Redesigning a minibinder against a RelE/StbE family toxin, one swap at a time

The surface this binder covers is mostly greasy, with a polar rim. Its floor is a set of target strands carrying isoleucines, a leucine and two tyrosines, with one acidic side chain among them. On one side is a flexible-looking loop rich in small and polar residues, ending in a phenylalanine. On the other are helix residues that offer a phenylalanine, a glutamine and two lysines.

The target is a bacterial toxin of the RelE/StbE family, and the sequence shown may be only one domain of it. RelE-type toxins are known for shutting down protein synthesis by cutting messenger RNA.

Target sequence: MRFLYSKNAQKQFKKLDSAIQKRIKDYTQELQKLENPRKRGKALAGNLSGFWRYRVGDYRIICEIIDSELIIYAINITHRSRAYQ

The binder is a 92-residue helical minibinder.

Starting design: SIKDDIKAVKKLKKKLKKMNKKDPDKLADILASPKGMLTFSSIYNVKEEAKRQIKAGKSGDPKAKREYIKEADILMKLIRKYILEHGAYEIQ

Predicted complex (target, then binder):
Amino acid sequence: MRFLYSKNAQKQFKKLDSAIQKRIKDYTQELQKLENPRKRGKALAGNLSGFWRYRVGDYRIICEIIDSELIIYAINITHRSRAYQ
Amino acid sequence: SIKDDIKAVKKLKKKLKKMNKKDPDKLADILASPKGMLTFSSIYNVKEEAKRQIKAGKSGDPKAKREYIKEADILMKLIRKYILEHGAYEIQ
Repeated sequence: MRFLYSKNAQKQFKKLDSAIQKRIKDYTQELQKLENPRKRGKALAGNLSGFWRYRVGDYRIICEIIDSELIIYAINITHRSRAYQ
Repeated sequence: SIKDDIKAVKKLKKKLKKMNKKDPDKLADILASPKGMLTFSSIYNVKEEAKRQIKAGKSGDPKAKREYIKEADILMKLIRKYILEHGAYEIQ
């Protein structure tokens, strides 16, 4: 499946330091190789139900997995301590 | 009620179509925002609960619940379309 970013997630990615950027790129490249992208990460519950979460270091990548389009769509990248502020 | 939820989903679908005609980039930003994500999750949660109740055989009005599931799927597909048309990027 392809890994794509929303306009917001792209802006968030660009603000990260290069070490975290590389870790996210490496992580998402491995995700794209998986037959089932849901073998990693977790489904969110409650007021974010229907979304999927991947974790890279102290950052969360909130995604929608769109099976019909074969896309993993990153909507939000936030630091774990700031995810609910 | 589930019947009220069906009306709300249909009304929101019409509103999103009008907003997309007027300013598709602004709509995509709203739908991908935290507020838009909460709206999507609300639709998803009601849909999943309706599915569980039908499967469990505890449904008082399975016809209305099946209608909601259908209308919710249509609306969620439309939301995905509008977001992807105006904001899906690769990062090298």

Three parts of the binder meet the target. Helix 3 lies along the target loop G46 to F51, helix 4 crosses the strand residues E64, I66 and Y73, and the C-terminal tail, from G87 onward, runs beside L4, Y5, Q10, F13 and K25. The structures are computed, not measured, and each verdict on binding is a prediction that rests on a score for the modelled interface. Whether any of these designs binds in reality is unknown. Each design below is compared with the reference, meaning the best design so far.

1. The first design carries Y44Q/I91A, one swap in helix 3 and one in the tail. It is inferior by the score, so the reference stays as it was. In the reference, the binder's Y44 rests against the target's S49 and G50, while I91 nestles among Y5, Q10, F13 and K25. The model places neither new side chain with confidence, so their contacts can't be compared. Both swaps remove hydrophobic bulk, which may be the cost, but the pair can't be separated.

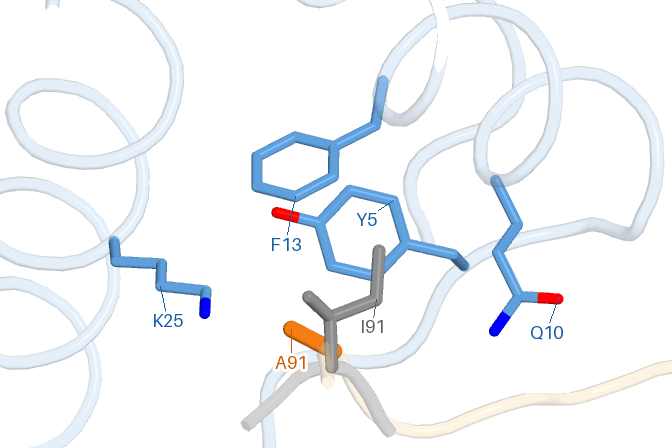
Close-up of I91A, with the old side chain in gray, the new one in orange and target residues Y5, Q10, F13 and K25 in blue. Each close-up shows one of several predicted models, with close polar atoms joined by dashes; the text counts only contacts that most of the models share.

2. Next comes N45V, in helix 3. The swap is predicted to be tolerated, scoring about level with the reference, which is kept. N45's side chain hydrogen-bonds to the backbone of the target's G46 and also bonds to S49. Valine can do neither and sits only loosely near both residues, and the binder's S41 loses its touch on S49 as well. The contacts alone would suggest a loss, so they don't explain this result.

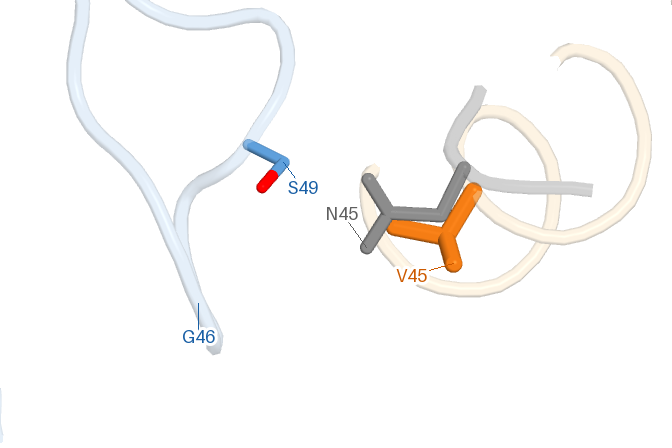
Close-up of N45V beside target residues G46 and S49.

3. I83R puts a long, charged side chain in helix 4. It is predicted to be advantageous and becomes the new reference. I83 touches only the target's Y73. R83 keeps that contact, reaches I75 and forms a salt bridge with E64. The likely reason is charge: arginine's positive group can pair with the acidic E64, which isoleucine can't do.

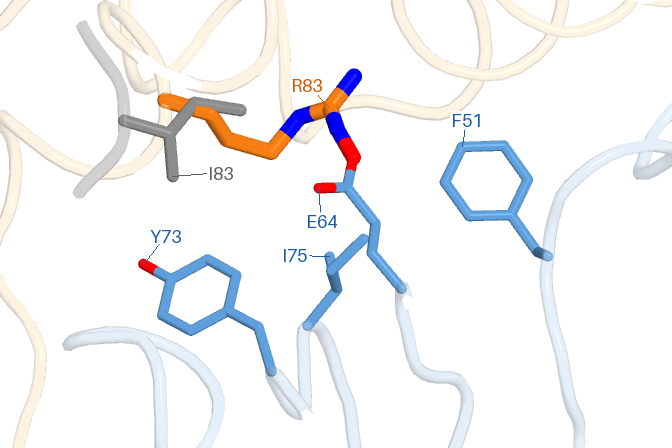
Close-up of I83R with target residues F51, E64, Y73 and I75.

4. N20A lies in helix 1, away from the interface. By the score it is neither superior nor inferior, and the reference does not change. Neither N20 nor A20 has a steady contact with the target, so a flat result is unsurprising: no polar partner on the target is given up.

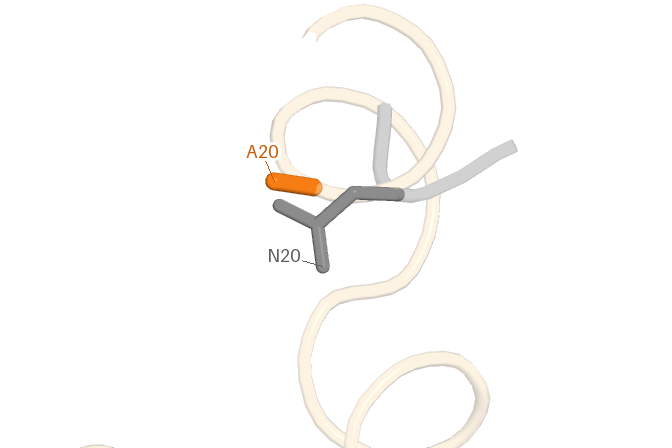
Close-up of N20A, where no target residue is near enough to be drawn.

5. L38K/G60A pairs a swap in helix 3 with one in a binder loop. The design is superior by the score, and both swaps are carried forward. L38 rests against the target's N47, and K38 does the same. Position 60 has no steady target contact before or after. A polar lysine may suit the polar N47 better than leucine does, but with G60A alongside, the gain can't be assigned to either swap.

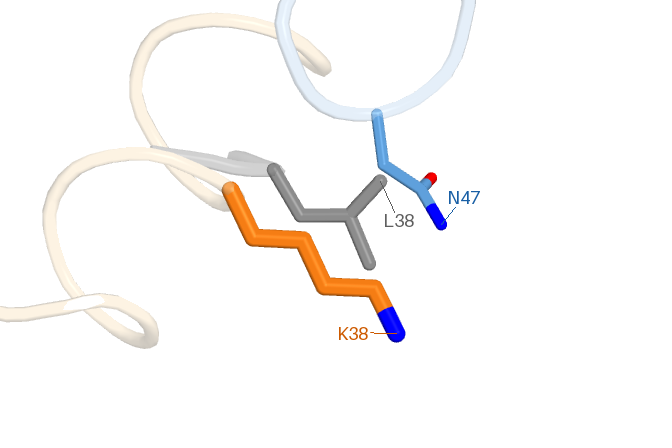
Close-up of L38K beside target residue N47.

6. M37I exchanges one hydrophobic side chain for another in helix 3. It is predicted to be damaging, and the reference stays. M37 reaches across the target's L48, F51, I62 and I75, whereas I37 keeps only F51 and I75. Isoleucine is just as greasy but shorter, so the probable problem is reach rather than polarity.

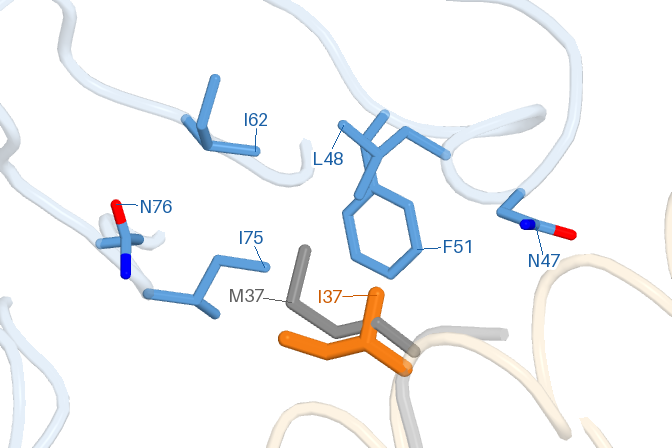
Close-up of M37I with target residues N47, L48, F51, I62, I75 and N76.

7. E90S removes a negative charge from the binder's tail. The score barely separates it from the reference, so the swap counts as tolerated and is not carried forward. E90 forms a salt bridge with the target's R2 and lies against L4. S90 has no charge to offer R2 and only grazes L4. Perhaps the charge pair adds little here because both partners must give up water to meet.

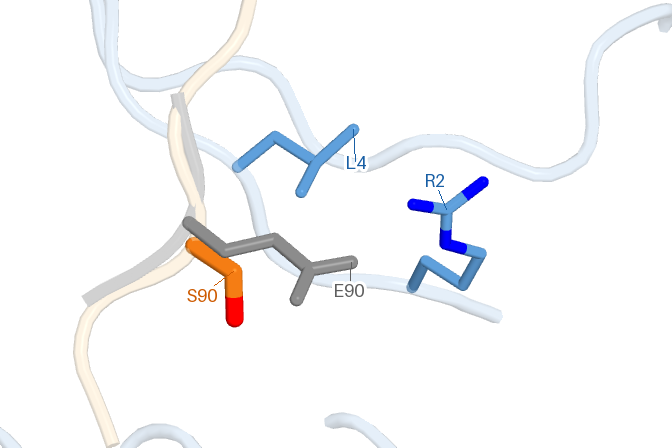
Close-up of E90S with target residues R2 and L4.

8. G87D/A88E places two acidic side chains side by side in the tail. The design is predicted to be strongly damaging, and the reference is unchanged. G87's backbone hydrogen-bonds to the target's Y73, and A88 sits against L4. With the swaps, neither residue has a confident position. Larger, charged side chains probably fit poorly where two small residues sat, one of them against a greasy leucine, though the share of each swap is unknown.

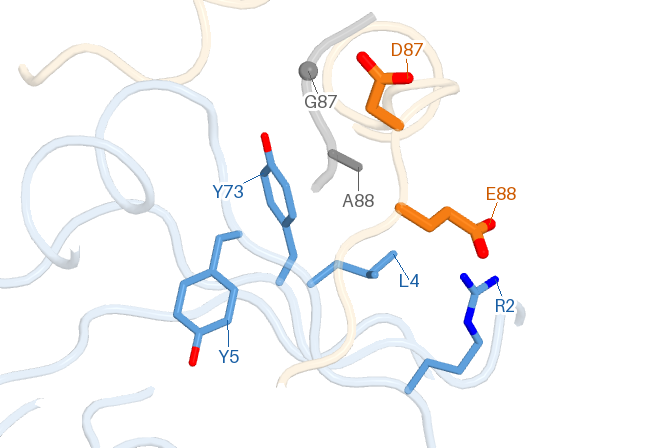
Close-up of G87D/A88E, laid onto the earlier design's pose, with target residues R2, L4, Y5 and Y73.

9. E90T returns to the tail position that faces R2. It is tolerated by prediction, on a par with the reference, which again stays. The salt bridge to R2 and the contact with L4 both disappear, while the backbone of T90 gains a hydrogen bond to the target's Q10. As with serine, the lost charge pair has no visible price, and the new bond may offset part of it.

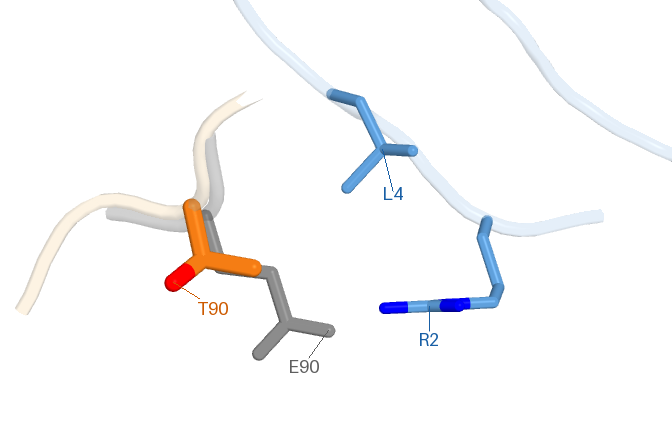
Close-up of E90T with target residues R2 and L4.

10. D25K reverses a charge in helix 2. It is far superior by the score and becomes the reference. Yet position 25 has no steady target contact with either side chain. The differences are in the tail: A88 now also touches Y73, and E90's backbone bonds to Q10, while E90 loses L4 and I91 loses Q10. These small trades don't explain so large a gain, and the cause remains open.

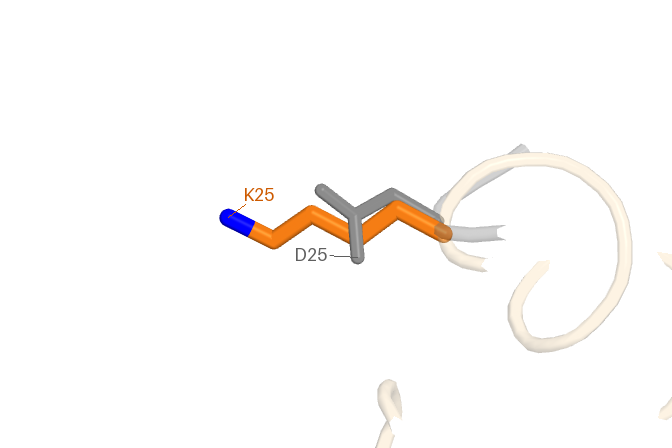
Close-up of D25K, where no target residue is near enough to be drawn.

11. L16V trims a hydrophobic side chain in helix 1. The swap is predicted to be damaging, and L16 is retained. Neither version has a steady contact with the target, so the interface offers no explanation. Valine is smaller than leucine, and the loss may come from packing inside the binder, but that is only a guess.

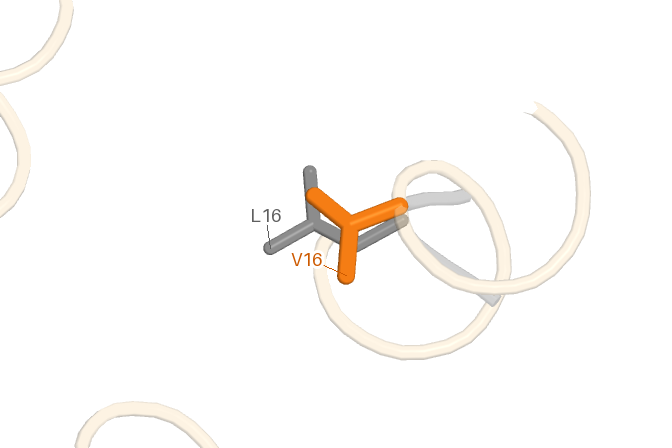
Close-up of L16V, where no target residue is near enough to be drawn.

12. S41V/Y89Q changes helix 3 and the tail together. By the score the design is far inferior, so neither swap is kept. S41's side chain hydrogen-bonds to the backbone of the target's N47 and S49. V41 loses both bonds, though it still touches N47, L48 and S49 and adds F51. Q89 keeps the backbone pairing with Y5 and bonds to Q10, but no longer touches S6 or K7. Valine's inability to hydrogen-bond through its side chain is a plausible part of the cost, but the two swaps aren't separated.

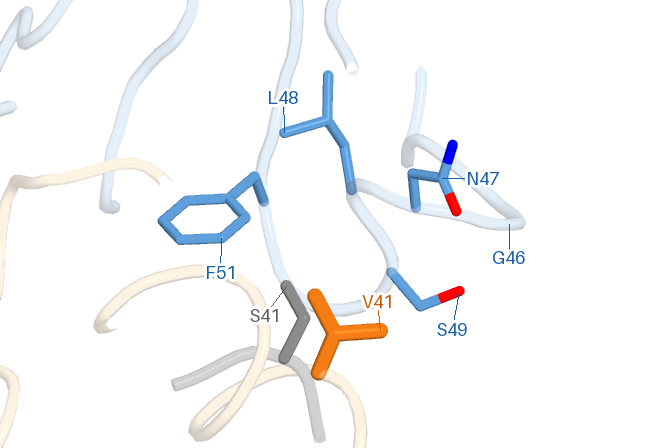
Close-up of S41V with target residues G46, N47, L48, S49 and F51.

13. L84I is a subtle change of shape in helix 4. It is predicted to be advantageous and joins the reference. L84 lies against the target's I66, E69, I71 and Y73, and I84 keeps all but I71. The nearby R80 also loses its salt bridge with E64. Isoleucine is as hydrophobic as leucine, which fits a greasy site, but the contacts don't show why it scores better.

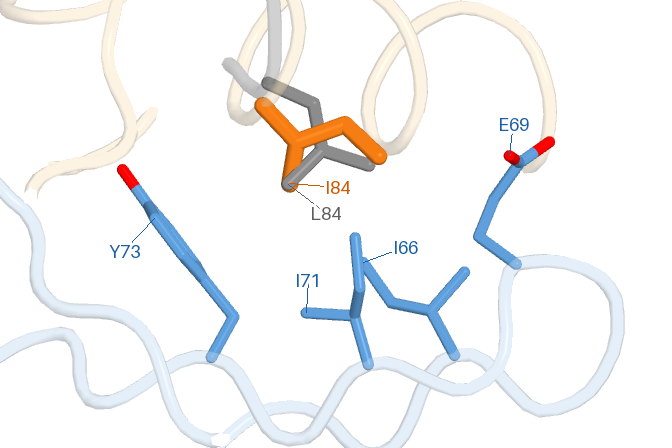
Close-up of L84I with target residues I66, E69, I71 and Y73.

14. F40V/R83Q alters one residue in helix 3 and one in helix 4. The pair is inferior by the score, and the reference holds. V40 still touches the target's F51, as F40 does, but is smaller and not aromatic. R83 touches F51 and Y73, pairs with E64 and bonds to Y73 through its backbone; Q83 keeps only the contact with Y73. R80 regains its salt bridge with E64, evidently without making up the difference. Lost charge at 83 and lost bulk at 40 could both matter.

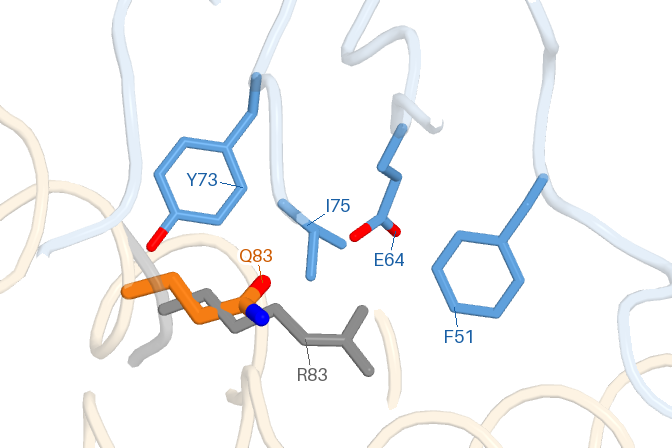
Close-up of R83Q with target residues F51, E64, Y73 and I75.

15. S41L/G87L puts leucine at two positions held by small residues. The design is predicted to be severely damaging and is not carried forward. S41 supplies the side-chain bonds to the backbone of N47 and S49, and G87 the backbone bond to Y73. Neither leucine is placed with confidence. Leucine is bulkier than either original and can't replace serine's hydrogen bonds, which probably hurts, but the blame can't be divided.

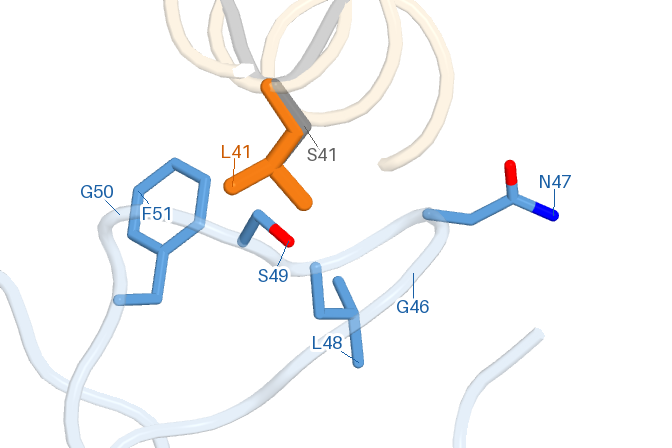
Close-up of S41L, laid onto the earlier design's pose, with target residues G46, N47, L48, S49, G50 and F51.

16. R83H tests histidine alone in helix 4. It is far inferior by the score, so R83 stays. H83 still hydrogen-bonds to the target's E64 and touches Y73, but it loses F51 and the backbone bond to Y73. Its neighbor I84 lets go of I66 and Y73 and touches I71 instead, even as R80 recovers its salt bridge with E64. Histidine is shorter than arginine and usually uncharged, so it is likely a weaker partner for an acid.

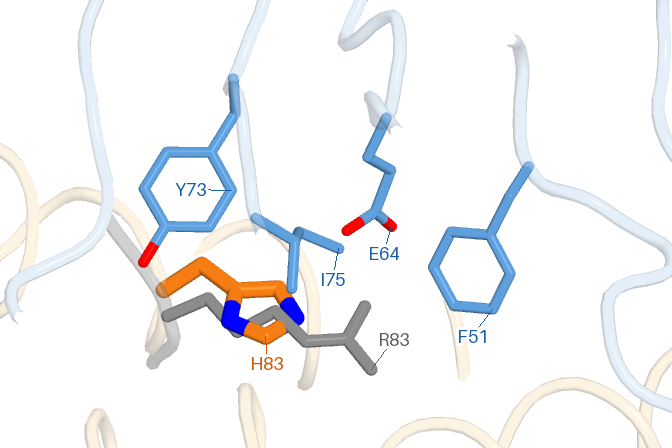
Close-up of R83H with target residues F51, E64, Y73 and I75.

The best design overall is therefore the reference left after R83H. It carries D25K, L38K, G60A, I83R and L84I, and is predicted to be far superior to the starting design.

Final design: SIKDDIKAVKKLKKKLKKMNKKDPKKLADILASPKGMKTFSSIYNVKEEAKRQIKAGKSADPKAKREYIKEADILMKLIRKYRIEHGAYEIQ

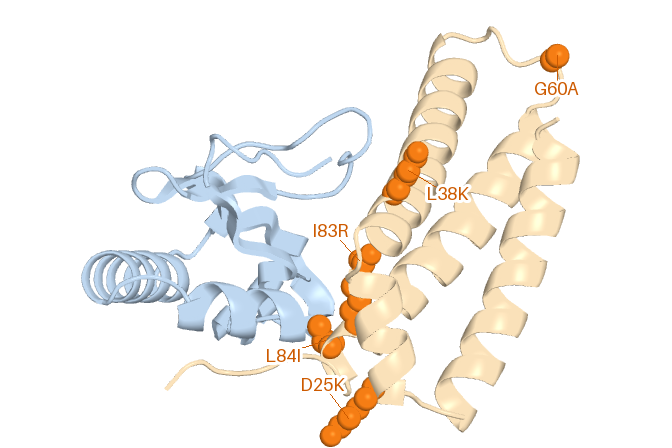
The whole final complex, with the target in pale blue, the binder in pale orange and the side chains that differ from the start as orange spheres.

What does this target want from a binder? The clearest answer is at position 83, facing E64 and Y73. The predictions favor arginine there: it beats isoleucine, and histidine alone is far worse. Glutamine also loses, though only alongside F40V. A long side chain with a firm positive charge seems to be the need.

Next to it, position 84 favors a hydrophobic residue against I66 and Y73, with isoleucine ahead of leucine. At position 37, facing F51 and I75, methionine is favored over the shorter isoleucine. Aromatic F40 and Y44, and I91 in the pocket around F13, are sensible to keep, but each was changed only together with another residue.

Beside the target loop, a small S41 that can hydrogen-bond to the backbone of N47 and S49 looks valuable. Both designs that replace it with a greasy residue fall far behind, though each carries a second swap. The same caution applies to G87 and A88, where the predictions favor small residues and disfavor acidic ones, and to Y89. Lysine at 38 is favored beside N47, but only as tested with G60A.

Some contacts count for less than they appear to. N45 can lose its hydrogen bonds, and E90 its salt bridge with R2, with little predicted change. Meanwhile D25K and L16V shift the score without touching the target, so positions outside the interface deserve attention too, even when the contacts can't say why.